Target, phosphoglycerate mutase: MNYLYLMRHGQTRFNLQGRIQGACDSPLTEEGKEQALAAHQYFQEQAISFDKIYSSTQERACDTAELVTGRTDYIRLKGLKEQDFGAFEGQQEYLNPPLQGDIGYGDYFVTFGGESYRDVRKRMEETIGGIMEEADNQSVLVVSHGAAIAQFFRQVLTDFPRVRMRNCAILTFTYEDGHYDLQSIVDPVNKETLYQKEGKEKEKK

Starting nanobody binder, numbered sequentially along the chain: QLQLVESGGGLVQAGGSMRLSCAASRNDEYNYMGWHRQAPGKQRELVAKIVLTRIKYADSVKGRFTISRDNTKNTVYLQMNSLKVEDTAVYYCAARIHFQNEKYWGQGTQVTVSS

This is the structural model for those sequences.
Amino acid sequence: MNYLYLMRHGQTRFNLQGRIQGACDSPLTEEGKEQALAAHQYFQEQAISFDKIYSSTQERACDTAELVTGRTDYIRLKGLKEQDFGAFEGQQEYLNPPLQGDIGYGDYFVTFGGESYRDVRKRMEETIGGIMEEADNQSVLVVSHGAAIAQFFRQVLTDFPRVRMRNCAILTFTYEDGHYDLQSIVDPVNKETLYQKEGKEKEKK
Amino acid sequence: QLQLVESGGGLVQAGGSMRLSCAASRNDEYNYMGWHRQAPGKQRELVAKIVLTRIKYADSVKGRFTISRDNTKNTVYLQMNSLKVEDTAVYYCAARIHFQNEKYWGQGTQVTVSS
């Protein structure tokens, strides 16, 4: 059984300021670092270790991966980057259009030089699919971003929980031959399970 | 209900070639299409697969076998060249419909390679 642990980076300065942060970057706050350490504690308590660690190339994700794992041997992949919001980068989040259900912001940002949601879905599925098909990748950590993760699970699942992607939230999937099965969504900061798949496999452990 | 029908098996001499076909009964999107084989006294093993856009081969068949698909006919093919006696097995087609958990399996087709 191959496991994917997909997580959002910790709180950044722009998160705290309510600023749009896709292609642009800002540092983790002190709270953001504490959130990453809470995720580290969660993985330790669950006795979860990783064969490989992957991160978006954006520093907020890289710094999170280092704090969560205590390691620097992670692989950075551009395909794990946040959605590019174009001309809206750095602007206040209240300028965003309403969310449109399961497509999020849809194609709103394309006319402003940003990415289509379909392009985000495609690159996230291609990148994570490549990761999960690598030999010996039976347990992997992938650190990415809120909108990118949301588009990923909307691309690979037909039924998905309606939960907000919190900083350092951890999604656990099993993987086989292009099929992803969501097992849980955990907020390690608040020690809260946001989603749990019901199944007989958990009863045996 | 998805049905998979293999064809193209039979008897061939070592060094020969053979092409297997597997037609799927439904016009659906497939996230997995592949070929497996089971030799006498052995467990079923992967031969070749297409996972979304990625193709992978078992080491024992690399360079000799080619998997391909025709989406307009919902058909996957296995071209087998430079056949060896150890390729003798029942060959099974497998497929999974996008978003579904279960793989469906064909009934298998016998390939026998004589020396």
């Amino acid at each position: 059984m191959n496991y994917l642990y997909l997580m959002r980076h910790g709180q950044t300065r722009f998160n705290l300021q309510g600023r749009i942060q896709g292609a642009c970057d800002s540092p983790l706050t002190e709270e953001g670092k504490e959130q990453a350490l809470a995720a580290h504690q969660y993985f330790q308590e669950q006795a979860i270790s990783f064969d490989k660690i992957y991160s978006s190339t954006q520093e907020r994700a890289c710094d999170t991966a280092e704090l969560v794992t205590g390691r620097t041997d992670y692989i950075r992949l551009k395909g794990l980057k946040e959605q590019d919001f174009g001309a809206f980068e750095g602007q206040q989040e209240y300028l965003n259009p309403p969310l449109q259900g399961d497509i999020g912001y849809g194609d709103y940002f394309v006319t402003f030089g940003g990415e289509s949601y379909r392009d985000v879905r495609k690159r996230m599925e291609e990148t994570i699919g490549g990761i999960m098909e690598e030999a010996d990748n039976q347990s992997v950590l992938v650190v990415s971003h809120g909108a990118a993760i949301a588009q990923f699970f909307r691309q690979v699942l037909t039924d998905f929980p309606r939960v907000r992607m919190r900083n350092c939230a951890i999604l656990t999937f099993t993987y086989e031959d292009g099929h992803y099965d969501l097992q849980s969504i955990v907020d390690p900061v608040n020690k809260e399970t946001l989603y749990q798949k019901e199944g007989k496999e958990k009863e045996k452990k | 209900q998805l049905q998979l029908v293999e064809s193209g098996g039979g008897l061939v001499q070592a060094g020969g070639s053979m092409r297997l076909s597997c037609a799927a009964s439904r016009n659906d999107e497939y996230n997995y299409m592949g070929w497996h084989r089971q030799a006498p006294g052995k467990q079923r093993e992967l031969v070749a697969k297409i996972v979304l856009t990625r193709i992978k081969y078992a080491d024992s068949v690399k360079g000799r076998f080619t998997i391909s698909r025709d989406n307009t006919k919902n058909t996957v093919y296995l071209q087998m060249n430079s056949l060896k006696v150890e390729d003798t097995a029942v060959y099974y087609c497998a497929a999974r419909i996008h978003f579904q958990n279960e793989k469906y399996w064909g009934q298998g087709t016998q390939v026998t390679v004589s020396s």

All structures were modeled, so each binding effect is a prediction rather than a measurement.

## Step 1

V51N+Q100N+N101Q was predicted to impair binding severely, and the starting design remained the parent sequence. Binder Val51 had rested against target Asp177, while the binder's Gln100 backbone and Asn101 had hydrogen-bonded to target His179. The variant could not be placed reliably on the target, so its contacts were unknown.

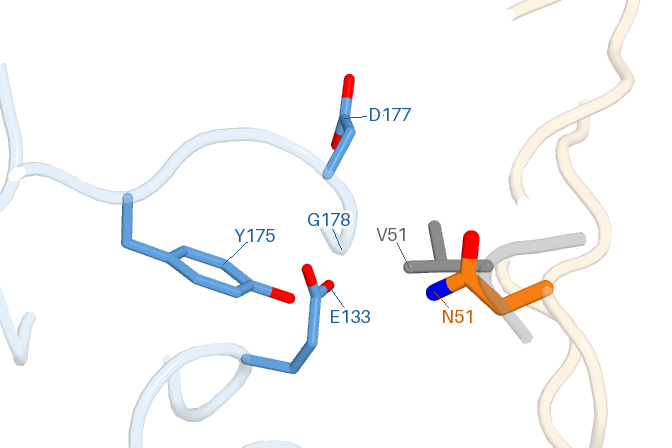
V51N overlaid on the parent pose, with the old side chain in gray, the new one in orange, and target Glu133, Tyr175, Asp177 and Gly178 in blue. Only one of the repeated predictions is pictured each time, with dashes for its possible hydrogen bonds; only those that persist from model to model count as bonds in the text.

## Step 2

K49S+L52K+K103T was predicted to diminish binding sharply and was dropped. Binder Lys49 had formed salt bridges with target Glu133 and Asp177, and binder Lys103 with target Glu176 and Asp177; binder Leu52 had touched target Glu125. No dependable pose emerged, but removing two positive charges from this acidic patch plausibly contributed.

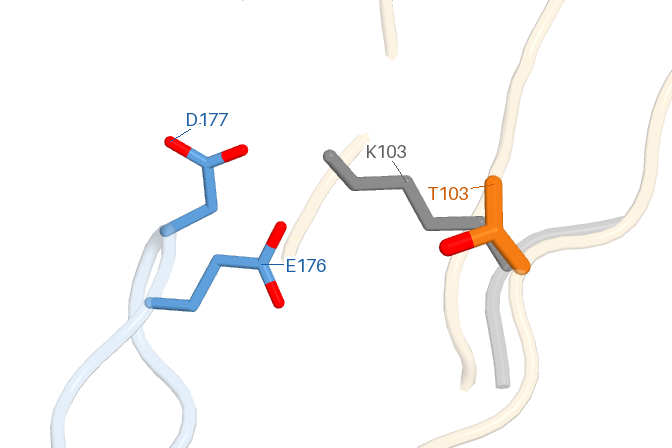
K103T superimposed on the parent pose, beside target Glu176 and Asp177.

## Step 3

With N31P+Y32R+F99L, the nanobody was predicted to bind far more weakly, and the parent sequence was retained. Binder Asn31 had only grazed target Asp177 through His179, whereas binder Tyr32 had leaned on target Asp177, and binder Phe99 on target Gln155 through Thr158. Losing both aromatic rings may have mattered, although the variant's placement was uncertain.

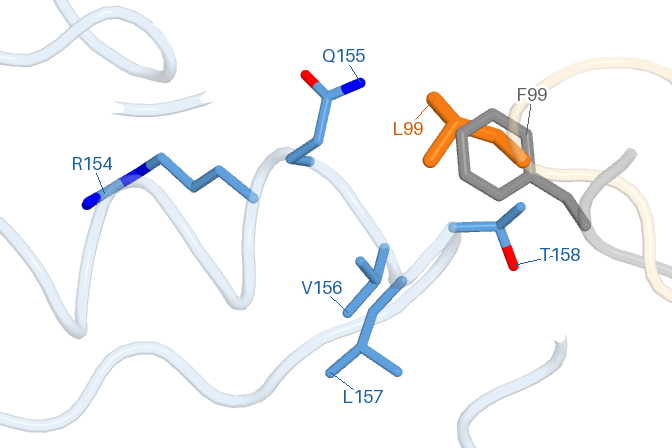
F99L beside target Arg154 through Thr158.

## Step 4

R54S+R96M+F99S was predicted to impair binding greatly and was discarded. Binder Arg54 and Arg96 had hydrogen-bonded to the target backbone at Glu126 and Asp177, respectively. Both charges disappeared along with the binder's Phe99 ring, and the three effects could not be separated. Modeling gave no trustworthy complex.

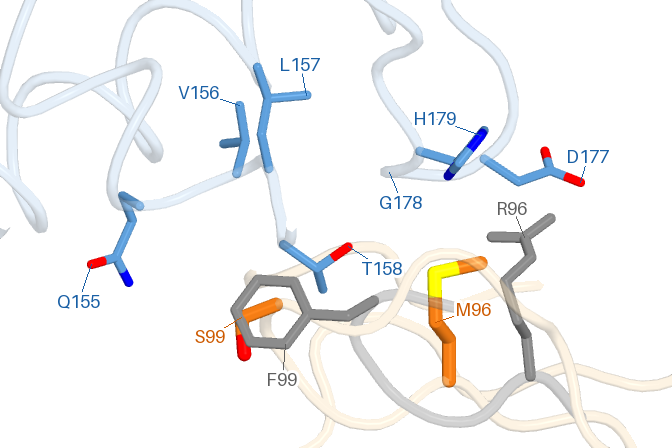
F99S and R96M with target Gln155 through Thr158 and Asp177 through His179.

## Step 5

Q100S was predicted to leave binding essentially unchanged and was not adopted. Binder Gln100 and Ser100 both hydrogen-bonded to target His179 through their backbone, which probably explained why the side chain could be shortened without consequence.

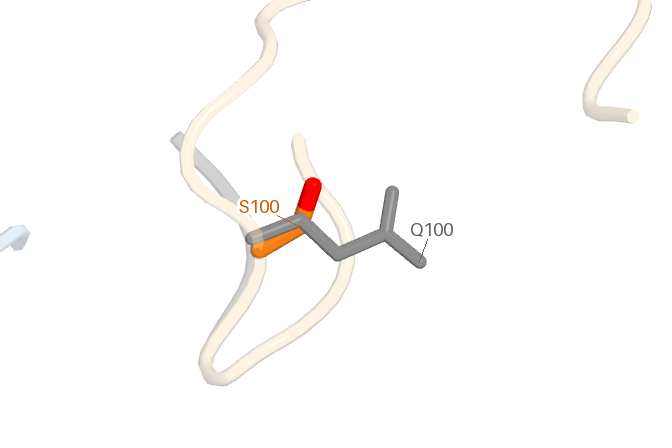
Q100S, with no target residue near enough to be drawn.

## Step 6

N31V was predicted to improve binding and entered the parent sequence. Where binder Asn31 had merely brushed the target's Asp177–His179 loop, Val31 packed against target Gly178. Glycine leaves its backbone exposed, which may suit a compact nonpolar neighbor. Elsewhere, binder His98 gained a hydrogen bond to target Glu125, another possible contribution.

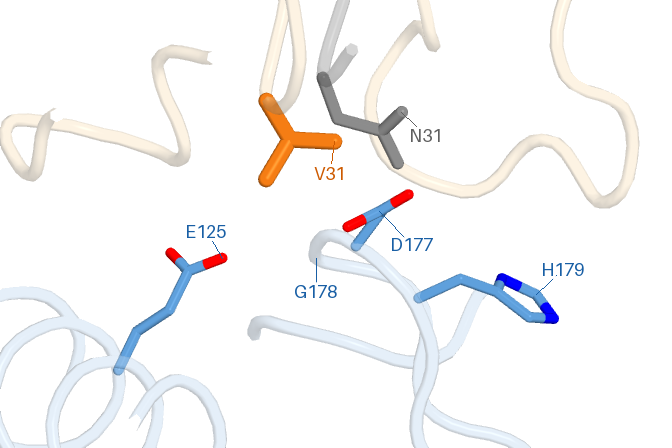
N31V with target Glu125, Asp177, Gly178 and His179.

## Step 7

The Y32H+K49S+N101H variant was predicted to bind much more weakly and was set aside. It altered the binder's Tyr32 and Asn101, which had contacted target Asp177 and His179, and had no reliable pose. As in step 2, serine could not reproduce the salt bridges of binder Lys49, although neither step isolated that loss.

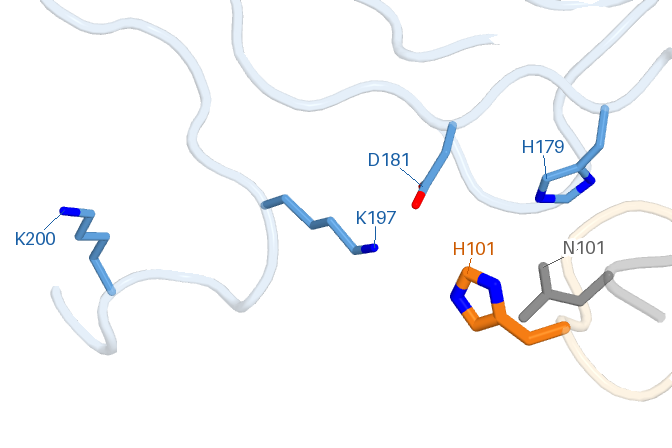
N101H near target His179, Asp181, Lys197 and Lys200.

## Step 8

Y32R+K49H+V51S was predicted to diminish binding greatly, so the parent sequence stood. All three original binder residues had contacted target Asp177, and the latter two also reached target Glu133. The new contacts were unresolved, but a positive charge at binder position 32 apparently could not compensate for disturbing this cluster.

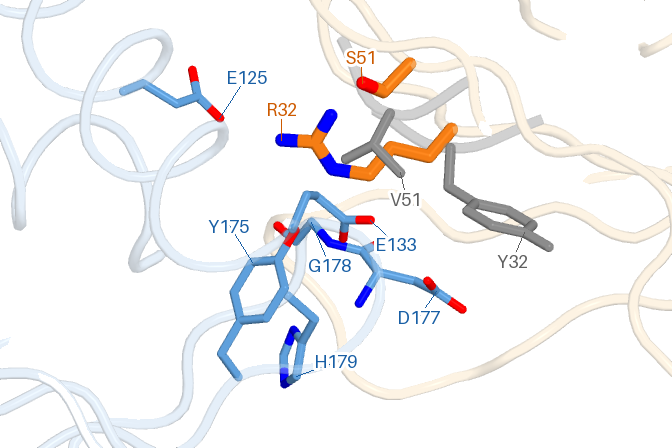
V51S and Y32R laid over the parent pose, near target Glu125, Glu133, Tyr175 and Asp177.

## Step 9

Predicted binding stayed about the same with E102T, which was not carried forward. Neither glutamate nor threonine at binder position 102 touched the target consistently, in keeping with a minor role for this side chain.

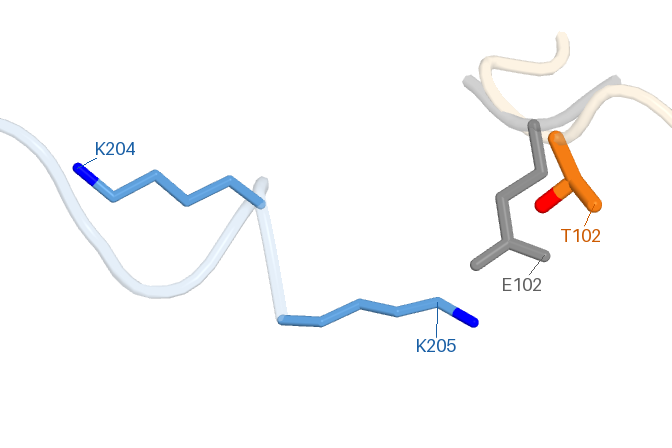
E102T with target Lys204 and Lys205.

## Step 10

V31Y+Y32Q+R54K was predicted to impair binding heavily and was rejected. Binder Val31, Tyr32 and Arg54 had lain against target Gly178, Asp177 and Gly130, respectively. Tyrosine might have crowded the space that valine occupied, but with three substitutions and no credible pose, the cause remained open.

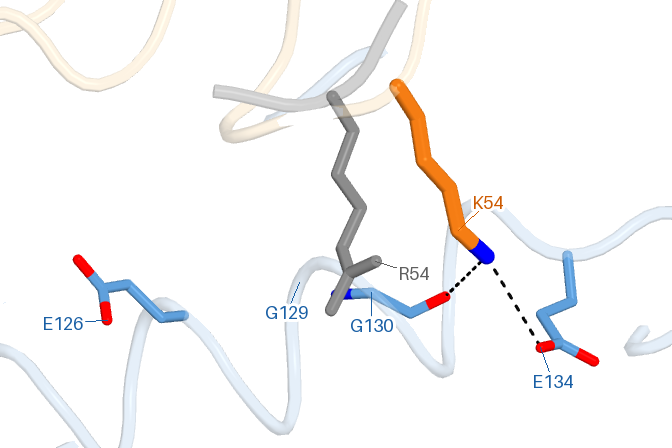
R54K near target Glu126, Gly129, Gly130 and Glu134.

## Step 11

V51N alone was predicted to diminish binding drastically and was not kept. Binder Val51 had nestled against target Glu133 and Asp177, whereas the variant could not be positioned with confidence. Asparagine is similar in size but polar and differently branched, suggesting that this spot needed valine's shape or nonpolar surface. This substitution could also have accounted for the loss in step 1.

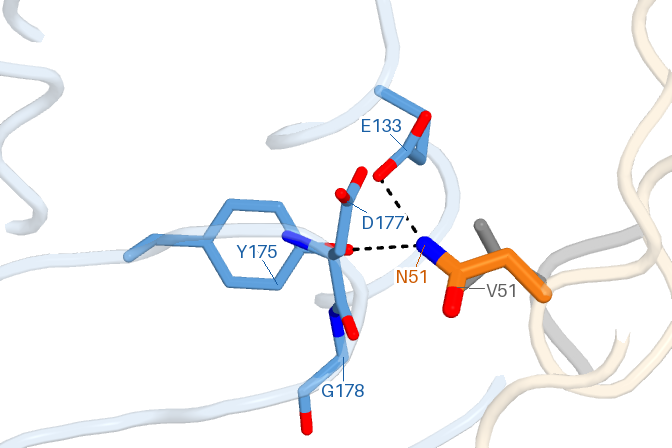
V51N among target Glu133, Tyr175, Asp177 and Gly178.

## Step 12

E29D+F99Y+N101P was predicted to boost binding, and the variant became the parent sequence. Binder position 29 made no lasting contact before or after. Binder Tyr99 preserved phenylalanine's packing against target Gln155, Val156 and Thr158, while binder Pro101 stayed against target His179 but lost asparagine's hydrogen bond. These contacts did not explain the gain, though proline may have stiffened the CDR3 loop.

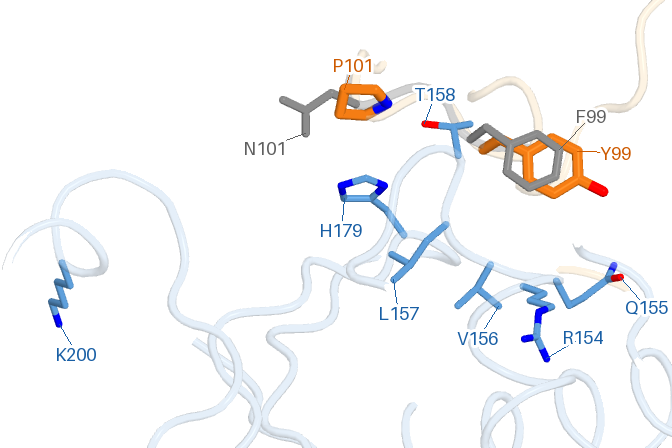
F99Y and N101P with target Arg154 through Thr158 and His179.

## Step 13

Carrying R54H+K56N+H98R, the nanobody was predicted to bind more tightly, and all three substitutions were kept. Binder His54 retained arginine's hydrogen bond to the target's Glu126 backbone, added one to its Gly130 backbone, and extended packing to its Gly129 and Glu133. Binder Asn56 hydrogen-bonded to both backbone and side chain of target Glu133, where lysine had bonded only to the backbone.

Binder Arg98 replaced histidine's hydrogen bond to target Glu125 with a salt bridge, and binder Tyr99 traded packing against target Gln155 for a hydrogen bond to that residue's backbone. Closer engagement of the acidic helix probably helped, but no single substitution could be credited.

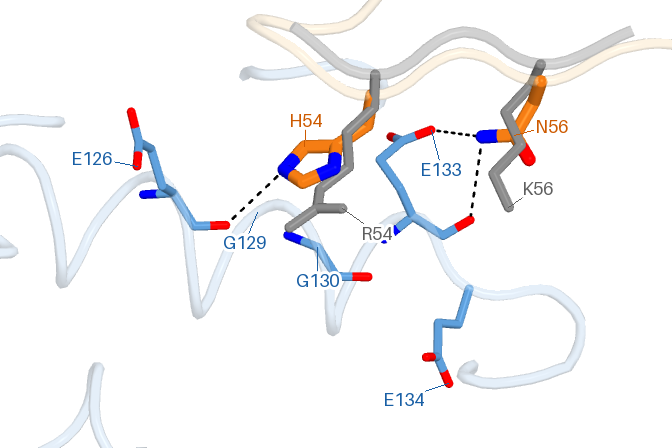
R54H and K56N along target Glu126, Gly129, Gly130, Glu133 and Glu134.

## Step 14

V31S+N56K+Y99E was predicted to impair binding severely, leaving the parent sequence in place. Binder Ser31 scarcely reached target Gly178, and binder Lys56 lost asparagine's hydrogen bond to the target's Glu133 side chain. Binder Glu99 still contacted target Val156 through Thr158 but lacked tyrosine's bond to target Gln155. Exchanging a ring for a negative charge near an acidic surface may have added to the cost.

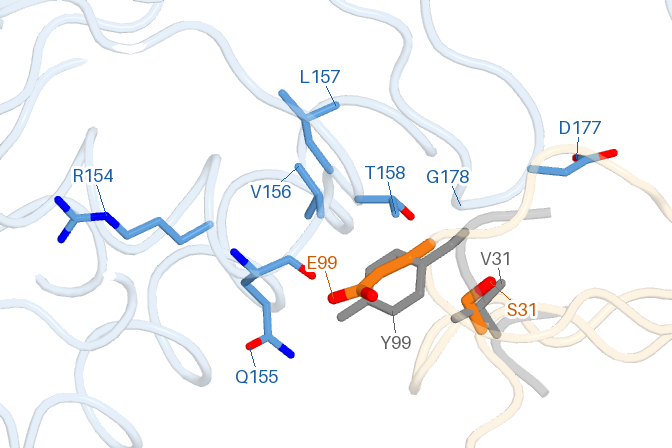
Y99E and V31S with target Arg154 through Thr158, Asp177 and Gly178.

## Step 15

N56F was predicted to diminish binding and was not retained. Binder Asn56 had hydrogen-bonded to the backbone and side chain of target Glu133, whereas Phe56 made no persistent contact. Lysine had also bonded to that backbone, so the position appeared to favor a hydrogen-bond donor.

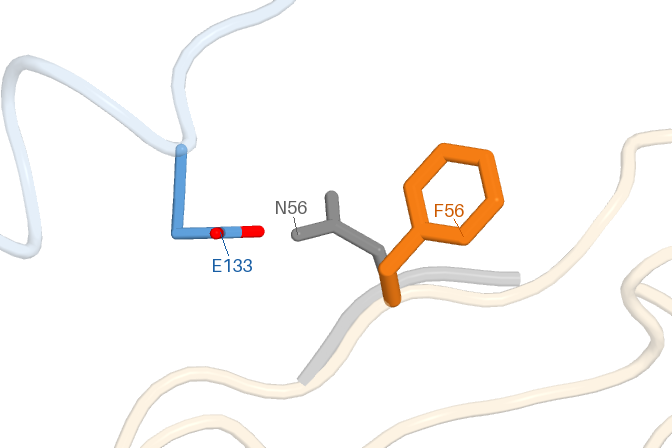
N56F beside target Glu133.

## What the predictions favored

The best design came from step 13, combined E29D+N31V+R54H+K56N+H98R+F99Y+N101P, and was predicted to bind far more tightly than the starting nanobody.

Final sequence: QLQLVESGGGLVQAGGSMRLSCAASRNDDYVYMGWHRQAPGKQRELVAKIVLTHINYADSVKGRFTISRDNTKNTVYLQMNSLKVEDTAVYYCAARIRYQPEKYWGQGTQVTVSS

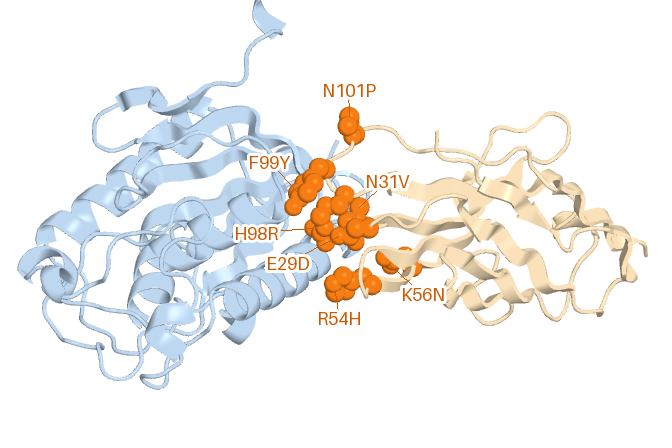
The final complex, with the target in pale blue, the binder in pale orange, and side chains differing from the start as orange spheres.

The predictions favored meeting the target's acidic residues with positive charges and hydrogen-bond donors. Binder Lys49, Arg96, Arg98 and Lys103 formed salt bridges across target Glu125, Glu133, Glu176 and Asp177, while binder His54 and Asn56 hydrogen-bonded along the target helix. Close packing accompanied these bonds: the binder's compact, nonpolar Val31, Val51 and Pro101 and aromatic Tyr32 lined the target's Asp177–His179 loop, binder Leu52 met target Glu125, and an aromatic ring at binder position 99 covered target Val156 through Thr158.

Single substitutions gave the clearest guidance, favoring valine over asparagine at binder positions 31 and 51 and asparagine over phenylalanine at 56, while positions 100 and 102 tolerated the changes tried. Combined substitutions argued, less conclusively, against removing the salt-bridging side chains or replacing the tyrosines at binder positions 32 and 99 with small or charged residues.